Biochemist: What is the starting design, and how does it sit on its target?

Structural biologist: It is an antibody Fv against the bacterial translational regulator CsrA, and it has no reliably predicted placement. All structures and binding effects here are computed, not measured.

The target sequence is: MLVITRREGEEVVIGDPKNPIGVVRIASVKGERVRIAFDFPREIEIHRREIADQIIIELDESPAVIGEIKPATAH

The starting heavy and light chains are: VH: QVQLQQPGAELVKPGASVKLSCKASGYDFTLYFMHWVKQRPGHGLEWIGEIFPLIGYTNYNEKIQKKATLTADKSSSTAFMQLSSLTSEDSAVYYCARDTGDHTDNVWGAGTTVTVSS VL: DILLTQSPAILSVSPGERVSFSCRASQSVSSSLHWYQQRTNGSPRLLIKYASQLVSGIPSRFSGSGSGTDFTLSINSVESEDIANYYCQQDYDDISTFGSGTKLEIK

Predicted starting complex, target first:
């Protein structure tokens, strides 16, 4: 586990510095509100925790995946 | 030092579109949020939205019918706001403003007066 | 969206008097409440940031107080150059809002 202290306008480079996965910037700090800019390839998904949790719930509740597979495995 | 230059006036017809510019100088344009604010005659200030030019992130006031599209040209250090399907309700002064997170160095443009007239 | 209600709409005072401007938020904005001055034909000018912090270059006769939902801007001795509209603004959440403004007039 790693903790890095950053101030407004400062960055963290993710991955090999010669070929990084992406960069995180502290775009602004407004009291309790910290705005974080992510400069990553589009295929890397970045979600707020609560949105990620919602996505996981929806994937687990997909009826098409559950219903169609179960009849095939009955044999 | 830090300056935001806006054209003074735009006269447009109802139903048309207009693209307002805000040219920044004296700082790294890509690294700070730019905000847009509307002020109709005899009314207060109304926040329209913001752009972070480095990555093109935009965020708009959801209570206002979406009339605005925010863009930025990094090579010219210029933020743009396009207003579409204009009506008389869109006649206003439009400001661009840059702030820092701690509000140490807030800068406002002089505003562009948009007049929608048949 | 967080509604900011300013009262009264107009304040009329004599030079040298103390005046207070009220701003009430529809929900807590903690201390993320800022005060602007706008003179006729001018751009808004930040006076007080984060409820109570005086901005560099602003005269010390201006002060701010409050947190949560109730905020006050004060001028302890009004001068003629203080004739303007005064707005509160919050940037606590992703959608910023301004109050309706209070006009200061001097008799």
């Amino acid at each position: 586990m790693l903790v890095i202290t950053r101030r407004e306008g400062e960055e963290v480079v993710i991955g090999d510095p010669k070929n990084p996965i992406g960069v995180v910037r502290i775009a602004s700090v407004k009291g309790e509100r910290v705005r974080i800019a992510f400069d990553f390839p589009r295929e890397i998904e970045i979600h707020r925790r609560e949105i990620a949790d919602q996505i996981i719930i929806e994937l687990d509740e997909s009826p098409a995946v559950i219903g169609e597979i179960k009849p095939a495995t009955a044999h | 030092q830090v300056q935001l230059q806006q054209p003074g006036a735009e006269l447009v017809k109802p139903g048309a579109s207009v693209k307002l510019s805000c040219k920044a100088s004296g700082y790294d344009f890509t690294l700070y949020f730019m905000h847009w604010v509307k002020q109709r005659p005899g009314h207060g200030l109304e926040w329209i939205g913001e752009i972070f030019p480095l990555i093109g992130y935009t965020n708009y006031n959801e209570k206002i019918q979406k009339k605005a599209t925010l863009t930025a040209d990094k090579s010219s250090s210029t933020a743009f706001m396009q207003l579409s399907s204009l009506t008389s309700e869109d006649s206003a002064v439009y400001y661009c403003a840059r702030d820092t997170g701690d509000h140490t160095d807030n800068v406002w443009g002089a505003g562009t007066t948009v007049t929608v007239s048949s | 969206d967080i509604l900011l209600t300013q009262s009264p709409a107009i304040l009329s005072v004599s030079p040298g008097e103390r005046v207070s401007f009220s701003c009430r938020a529809s929900q807590s904005v903690s201390s993320s409440l800022h005060w602007y001055q706008q003179r006729t034909n001018g751009s808004p000018r930040l006076l007080i940031k984060y409820a109570s912090q005086l901005v560099s270059g602003i005269p010390s006769r201006f002060s701010g107080s409050g947190s949560g939902t109730d905020f006050t801007l004060s001028i302890n001795s009004v001068e003629s150059e203080d004739i303007a509209n005064y707005y509160c603004q919050q940037d606590y959440d992703d959608i910023s809002t301004f109050g309706s403004g209070t006009k200061l007039e001097i008799k």

Numbering runs sequentially along each chain, not by an antibody scheme. Each trial is compared with the parent sequence, the best design so far.

Biochemist: What does heavy-chain F33E, in CDR-H1, do?

Structural biologist: It gives a predicted loss. The swap trades an aromatic ring for a negative charge, but neither version docks convincingly, so contacts cannot explain the result. Phe33 stays.

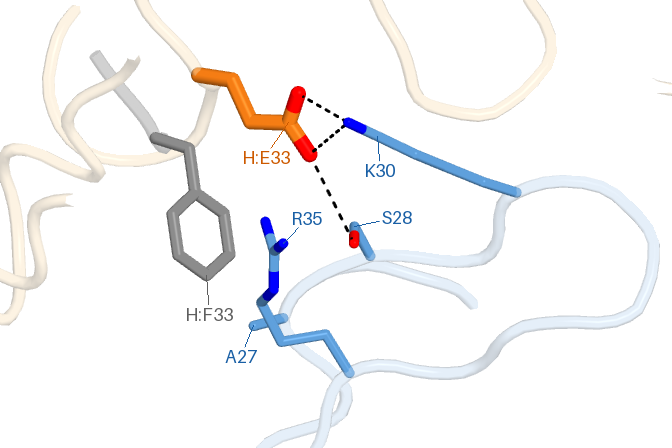
Heavy-chain F33E with target Ala27, Ser28, Lys30 and Arg35; in close-ups the old side chain is gray, the new one orange and target residues blue. Throughout, dashed lines are the polar contacts of just the one model drawn; the description keeps to bonds found in a majority of the models.

Biochemist: And heavy-chain E50Y, in CDR-H2?

Structural biologist: That is also a predicted loss, so Glu50 remains. An acid gives way to a bulky ring, and the placement is again too uncertain to interpret.

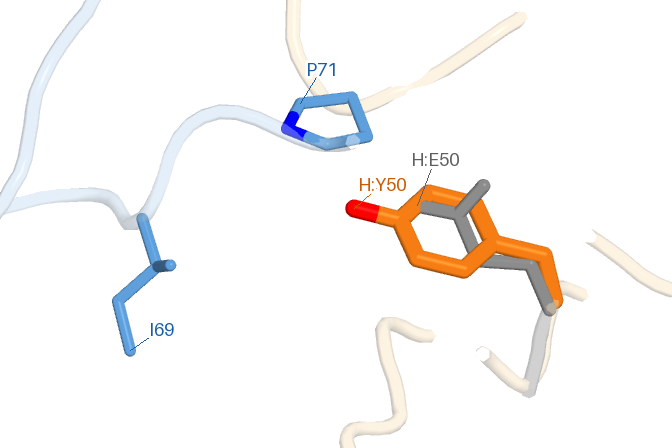
Heavy-chain E50Y with target Ile69 and Pro71, the old binder laid onto the new pose.

Biochemist: What about heavy-chain L31I together with heavy-chain D105E?

Structural biologist: The pair brings a predicted gain and enters the parent sequence. A credible pose emerges, with Ile31 in CDR-H1 resting against target Arg25, whose hydrocarbon stem can suit a nonpolar neighbour. Glu105 in CDR-H3 makes no consistent target contact. Since the swaps come together, neither can take the credit alone.

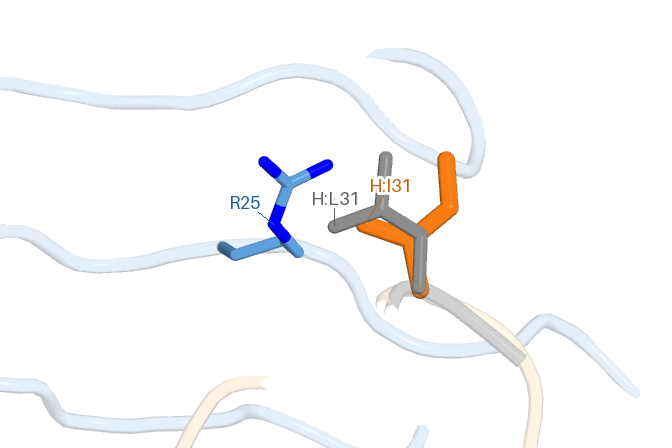
Heavy-chain L31I with target Arg25.

Biochemist: How does heavy-chain F33Y fare?

Structural biologist: The predicted loss is large. Heavy-chain Phe33 lies against target Arg35, and with tyrosine the model no longer settles on a pose. The added hydroxyl may lack room or a hydrogen-bond partner. We keep phenylalanine.

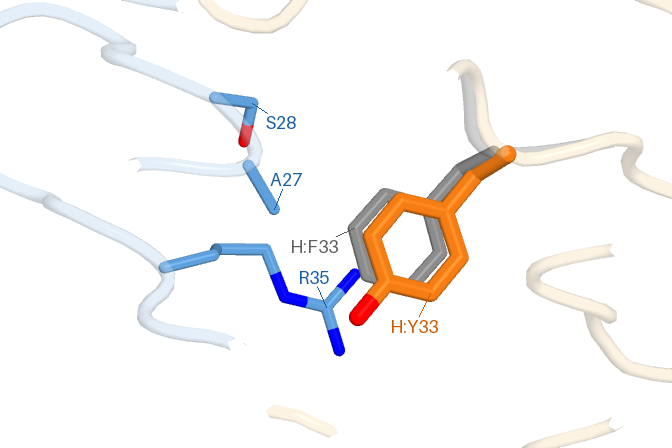
Heavy-chain F33Y with target Ala27, Ser28 and Arg35, the variant laid onto the earlier design's pose.

Biochemist: What happens with light-chain D91E, in CDR-L3?

Structural biologist: The prediction is essentially unchanged. Both acids form a salt bridge with target Lys30 and hydrogen-bond through their backbone to target Arg33. The flexible lysine probably accommodates either length. The parent sequence retains Asp91.

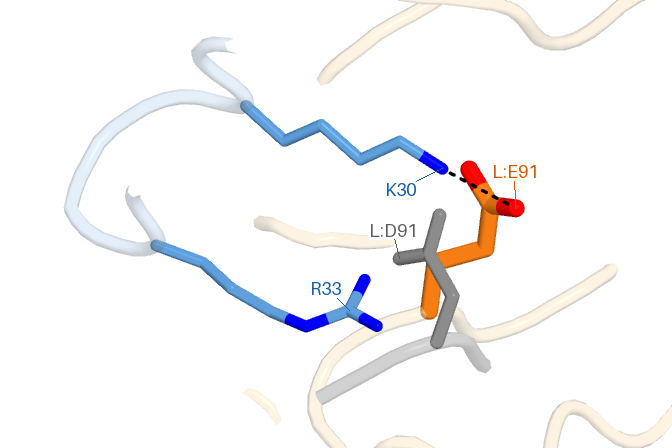
Light-chain D91E with target Lys30 and Arg33.

Biochemist: And heavy-chain E50L?

Structural biologist: It causes a large predicted loss and is dropped. In the parent sequence, heavy-chain Glu50 forms a salt bridge with target Arg35. Leucine cannot pair with that charge, which may be why the placement becomes unreliable.

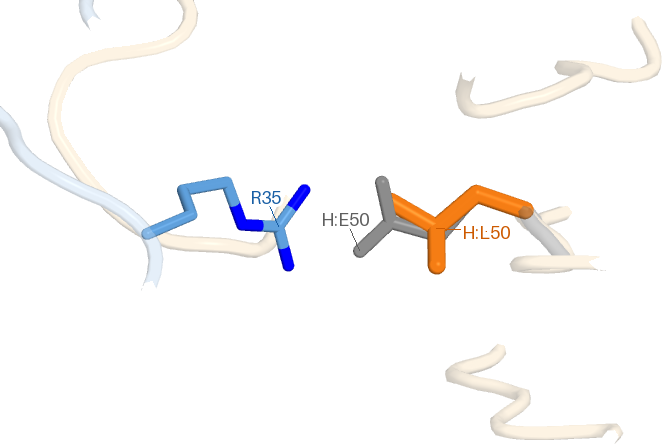
Heavy-chain E50L with target Arg35, the variant laid onto the earlier design's pose.

Biochemist: What comes of heavy-chain I31W?

Structural biologist: A predicted loss, so Ile31 stays. Isoleucine nestles against target Arg25, whereas tryptophan leaves the docking uncertain. Its broad ring system may be too bulky for this spot.

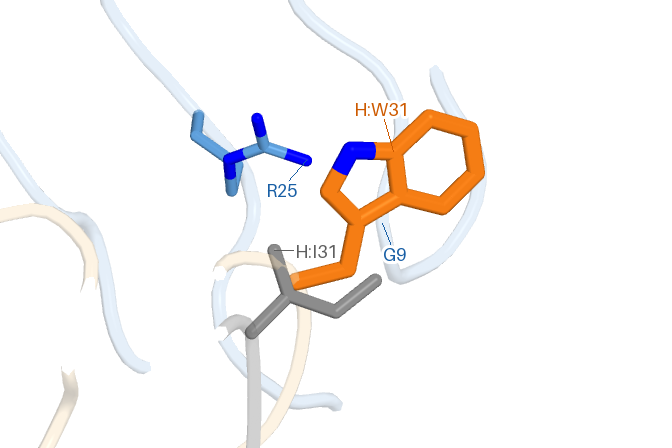
Heavy-chain I31W with target Gly9 and Arg25.

Biochemist: How about heavy-chain E50N?

Structural biologist: This is a large predicted loss, and Glu50 is retained. Asparagine is polar but shorter and uncharged, so it cannot reproduce the salt bridge to target Arg35, and no clear pose survives. Polarity alone seems insufficient.

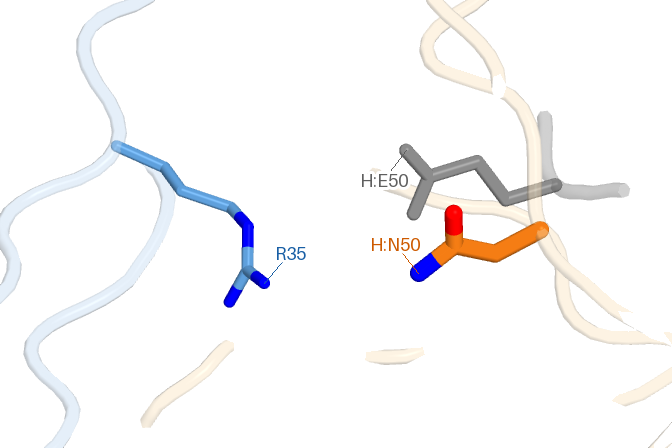
Heavy-chain E50N with target Arg35.

Biochemist: And heavy-chain E50W combined with heavy-chain Y57Q?

Structural biologist: Together they produce a large predicted loss, and both are discarded. These CDR-H2 swaps remove Glu50's salt bridge and Tyr57's glancing contact, both with target Arg35, and leave no dependable pose. Losing the acid fits the other results at position 50, though this trial cannot separate the swaps.

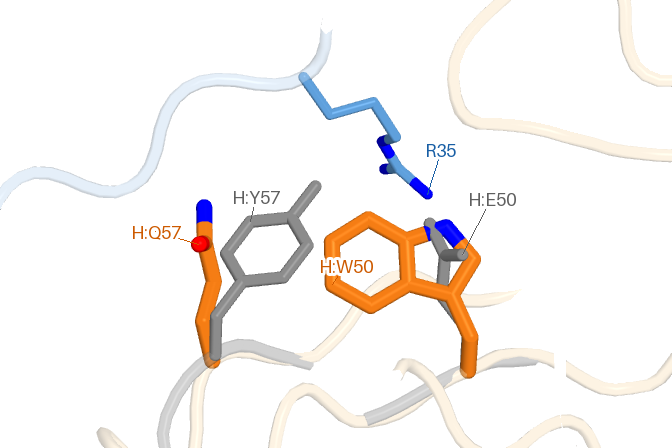
Heavy-chain Y57Q and E50W with target Arg35, the variant laid onto the earlier design's pose.

Biochemist: What does heavy-chain G101S do in CDR-H3?

Structural biologist: It yields a predicted gain and is carried forward. Glycine only grazes target Val29 and Lys30, while serine hydrogen-bonds to Glu8 in a target loop. A small hydroxyl donor suits that carboxylate, which plausibly explains the improvement.

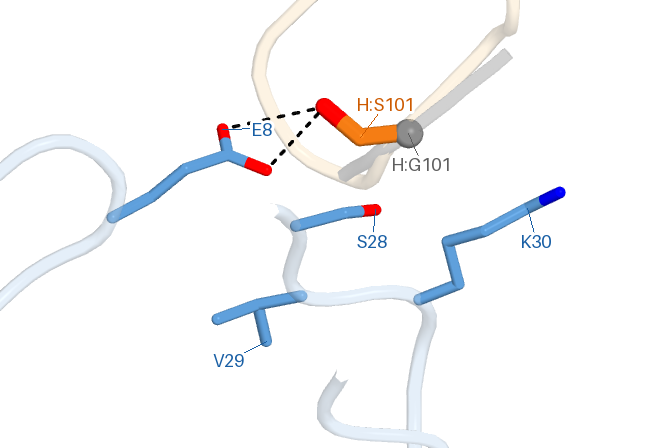
Heavy-chain G101S with target Glu8, Ser28, Val29 and Lys30.

Biochemist: And heavy-chain H103N, in the same loop?

Structural biologist: Another predicted gain, so Asn103 joins the parent sequence. Histidine leans on target Glu8, whereas asparagine hydrogen-bonds to it, perhaps because the compact amide presents a donor at a better angle. Light-chain Asp91 also picks up packing against target Lys30.

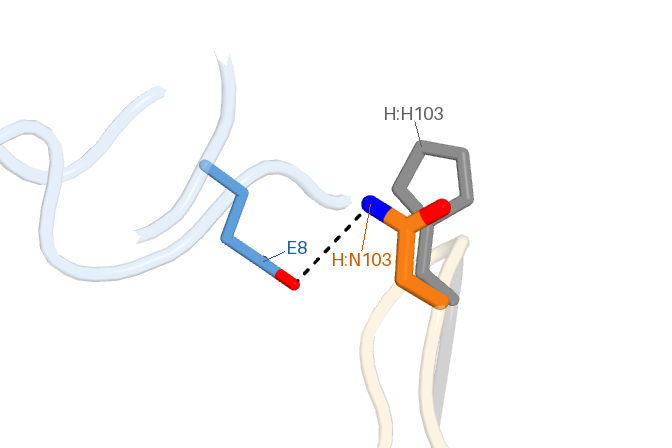
Heavy-chain H103N with target Glu8.

Biochemist: What is the effect of light-chain H34E, in CDR-L1?

Structural biologist: The result is a predicted gain, and we keep it. Histidine hardly reaches target Lys30, but glutamate forms a salt bridge with it. Light-chain Tyr50 also gains a hydrogen bond to the backbone of target Glu32. Lys30 loses its hydrogen bond to the heavy-chain Thr100 backbone and its packing with light-chain Asp91, but the new interactions appear to outweigh that.

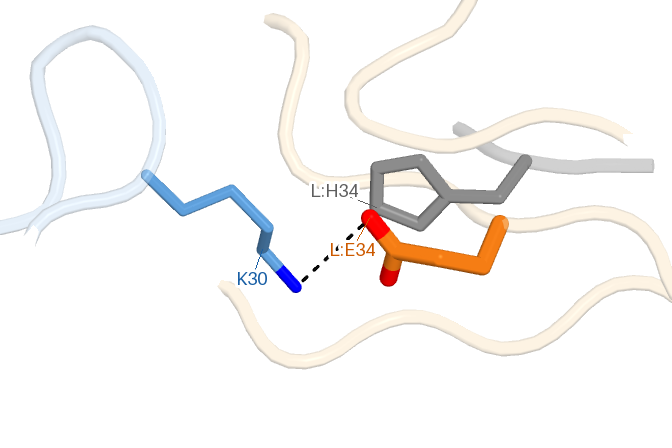
Light-chain H34E with target Lys30.

Biochemist: What about heavy-chain D99L, in CDR-H3?

Structural biologist: That gives a predicted loss, so Asp99 remains. Aspartate brushes target Ser28 and Arg33, while leucine holds no lasting contact. Light-chain Tyr50 loses its packing on target Lys30 and its bond to target Glu32, and light-chain Asp91 shifts its packing from Arg33 to Lys30. The acid may help organize this positively charged area indirectly.

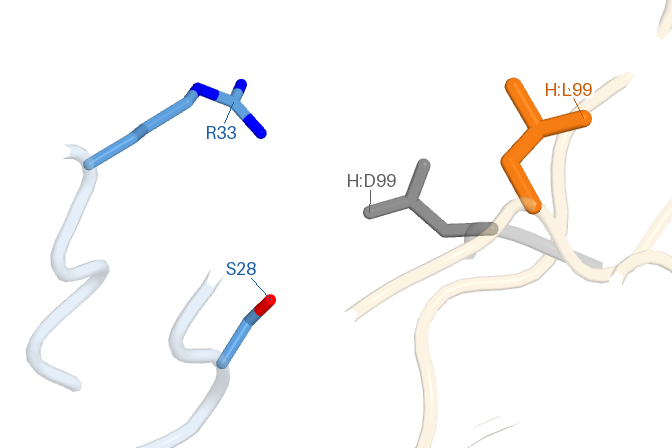
Heavy-chain D99L with target Ser28 and Arg33.

Biochemist: And heavy-chain S101W?

Structural biologist: It brings a large predicted loss, and Ser101 stays. Tryptophan gives up serine's hydrogen bond to target Glu8, instead lying against Glu8 and Gly9 and bonding to the Ala27 backbone. Heavy-chain Asp102 loses its backbone pairing with target Val29 and sits near the like-charged Glu8. Heavy-chain Phe33 and Leu54 lose packing on target Ser28 and Arg25, respectively. Despite new salt bridges elsewhere, the bulky ring seems to dislodge a good fit.

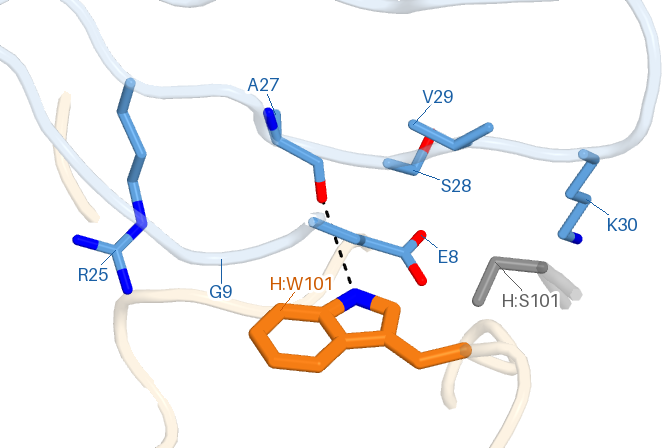
Heavy-chain S101W with target Glu8, Gly9, Arg25, Ala27, Ser28, Val29 and Lys30.

Biochemist: How does light-chain S32Q, in CDR-L1, turn out?

Structural biologist: There is no appreciable predicted change, so Ser32 is kept. Serine skims target Arg33, while the longer glutamine rests on it and hydrogen-bonds to the target Lys30 backbone. Heavy-chain Asp99 and light-chain Asp91 gain salt bridges to Arg33, but light-chain Tyr50 and Asp91 lose packing on Lys30 and Arg33, respectively. The changes may simply cancel.

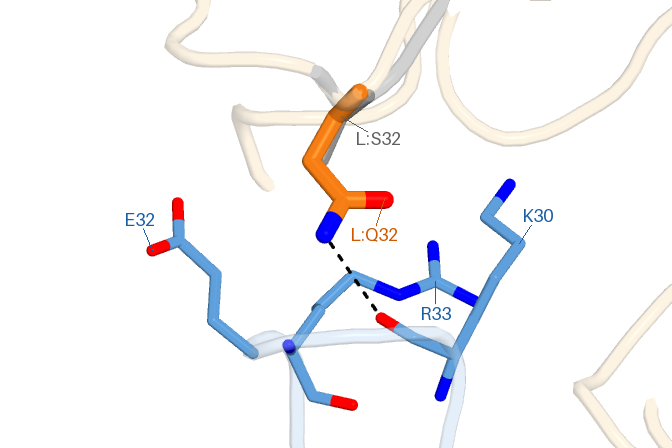
Light-chain S32Q with target Lys30, Glu32 and Arg33.

Biochemist: What about heavy-chain F33R?

Structural biologist: A large predicted loss follows, leaving Phe33 in place. Its ring now covers target Ala27, Ser28 and Arg35, and with arginine the pose becomes doubtful. Repulsion from Arg35 could contribute, but glutamate and tyrosine also fare worse, suggesting a preference for a wholly nonpolar ring.

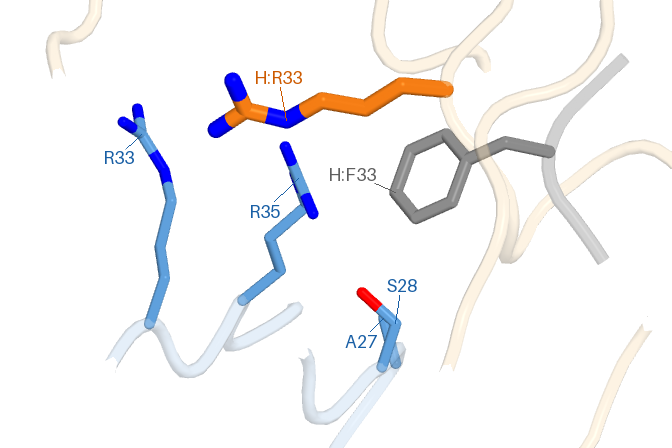
Heavy-chain F33R with target Ala27, Ser28, Arg33 and Arg35.

Biochemist: And heavy-chain Y57S?

Structural biologist: It is about neutral in the predictions and is not adopted. Tyrosine only just meets target Arg35, and serine makes no regular contact, so the ring seems to contribute little. Elsewhere, heavy-chain Asp99 and light-chain Asp91 form salt bridges with target Arg33, while Asp91 stops packing against it.

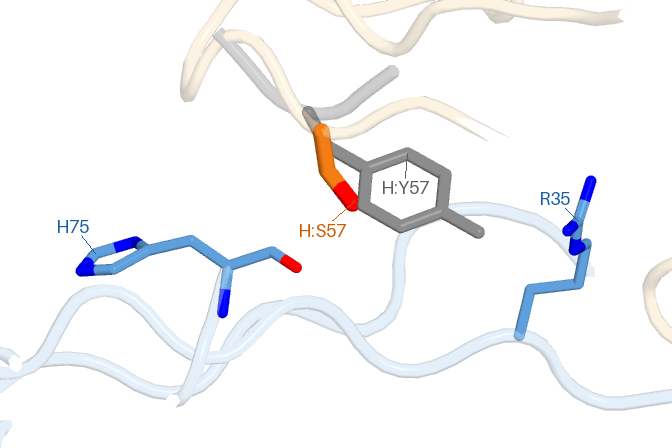
Heavy-chain Y57S with target Arg35 and His75.

Biochemist: What does heavy-chain D102G do together with light-chain S32N?

Structural biologist: The combination is a predicted loss, and neither swap is kept. Heavy-chain Asp102 pairs backbone to backbone with target Val29, lies against Val29 and Lys30, and bonds to the Gly31 backbone. Glycine instead bonds through its backbone to target Glu8. Light-chain Asn32 exchanges serine's faint contact with target Arg33 for a bond to the Lys30 backbone.

Target Lys30 gains heavy-chain Asp99 and Thr100 as partners but loses its salt bridge to light-chain Glu34, and heavy-chain Asn103 releases target Glu8. A more flexible CDR-H3 may be responsible, though neither swap is tested alone.

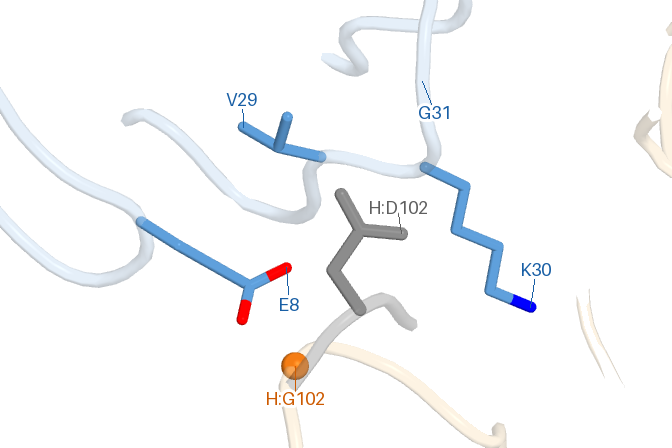
Heavy-chain D102G with target Glu8, Val29, Lys30 and Gly31.

Biochemist: Which design is best overall?

Structural biologist: The one carrying heavy-chain L31I, G101S, H103N and D105E with light-chain H34E. It shows a large predicted gain over the start, although confidence in its modelled interface is only moderate.

Its sequences are: VH: QVQLQQPGAELVKPGASVKLSCKASGYDFTIYFMHWVKQRPGHGLEWIGEIFPLIGYTNYNEKIQKKATLTADKSSSTAFMQLSSLTSEDSAVYYCARDTSDNTENVWGAGTTVTVSS VL: DILLTQSPAILSVSPGERVSFSCRASQSVSSSLEWYQQRTNGSPRLLIKYASQLVSGIPSRFSGSGSGTDFTLSINSVESEDIANYYCQQDYDDISTFGSGTKLEIK

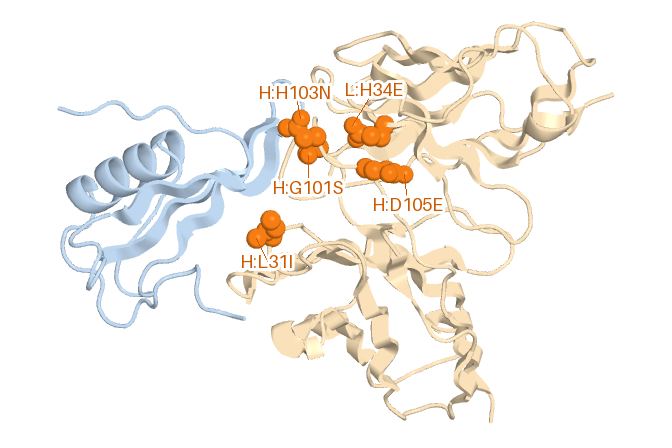
The whole final complex, with the target pale blue, the binder pale orange and side chains that differ from the start as orange spheres.

Biochemist: So what does this target want from a binder?

Structural biologist: The predictions favor acids facing its basic strand residues. Heavy-chain Glu50 pairs with target Arg35, and light-chain Glu34 and Asp91 with target Lys30, with glutamate serving equally at 91. Light-chain Asp94 bridges target Arg35 and Arg48, though it is never varied.

They also favor nonpolar packing across the strands: heavy-chain Phe33 over target Ala27, Ser28 and Arg35, and a modestly sized residue such as heavy-chain Ile31 against target Arg25. Heavy-chain Phe52, Leu54 and Ile55, all untested, extend this patch. In CDR-H3, they favor small, neutral hydrogen-bond donors at 101 and 103 for target Glu8, with Asp102 lying along target Val29 to Gly31. Heavy-chain 57 and light-chain 32 appear more tolerant.

The predictions argue against removing the acid at heavy-chain 50 or 99, adding a polar or charged group at heavy-chain 33, and placing tryptophan at heavy-chain 31 or 101, where extra bulk seems to cost more than it adds.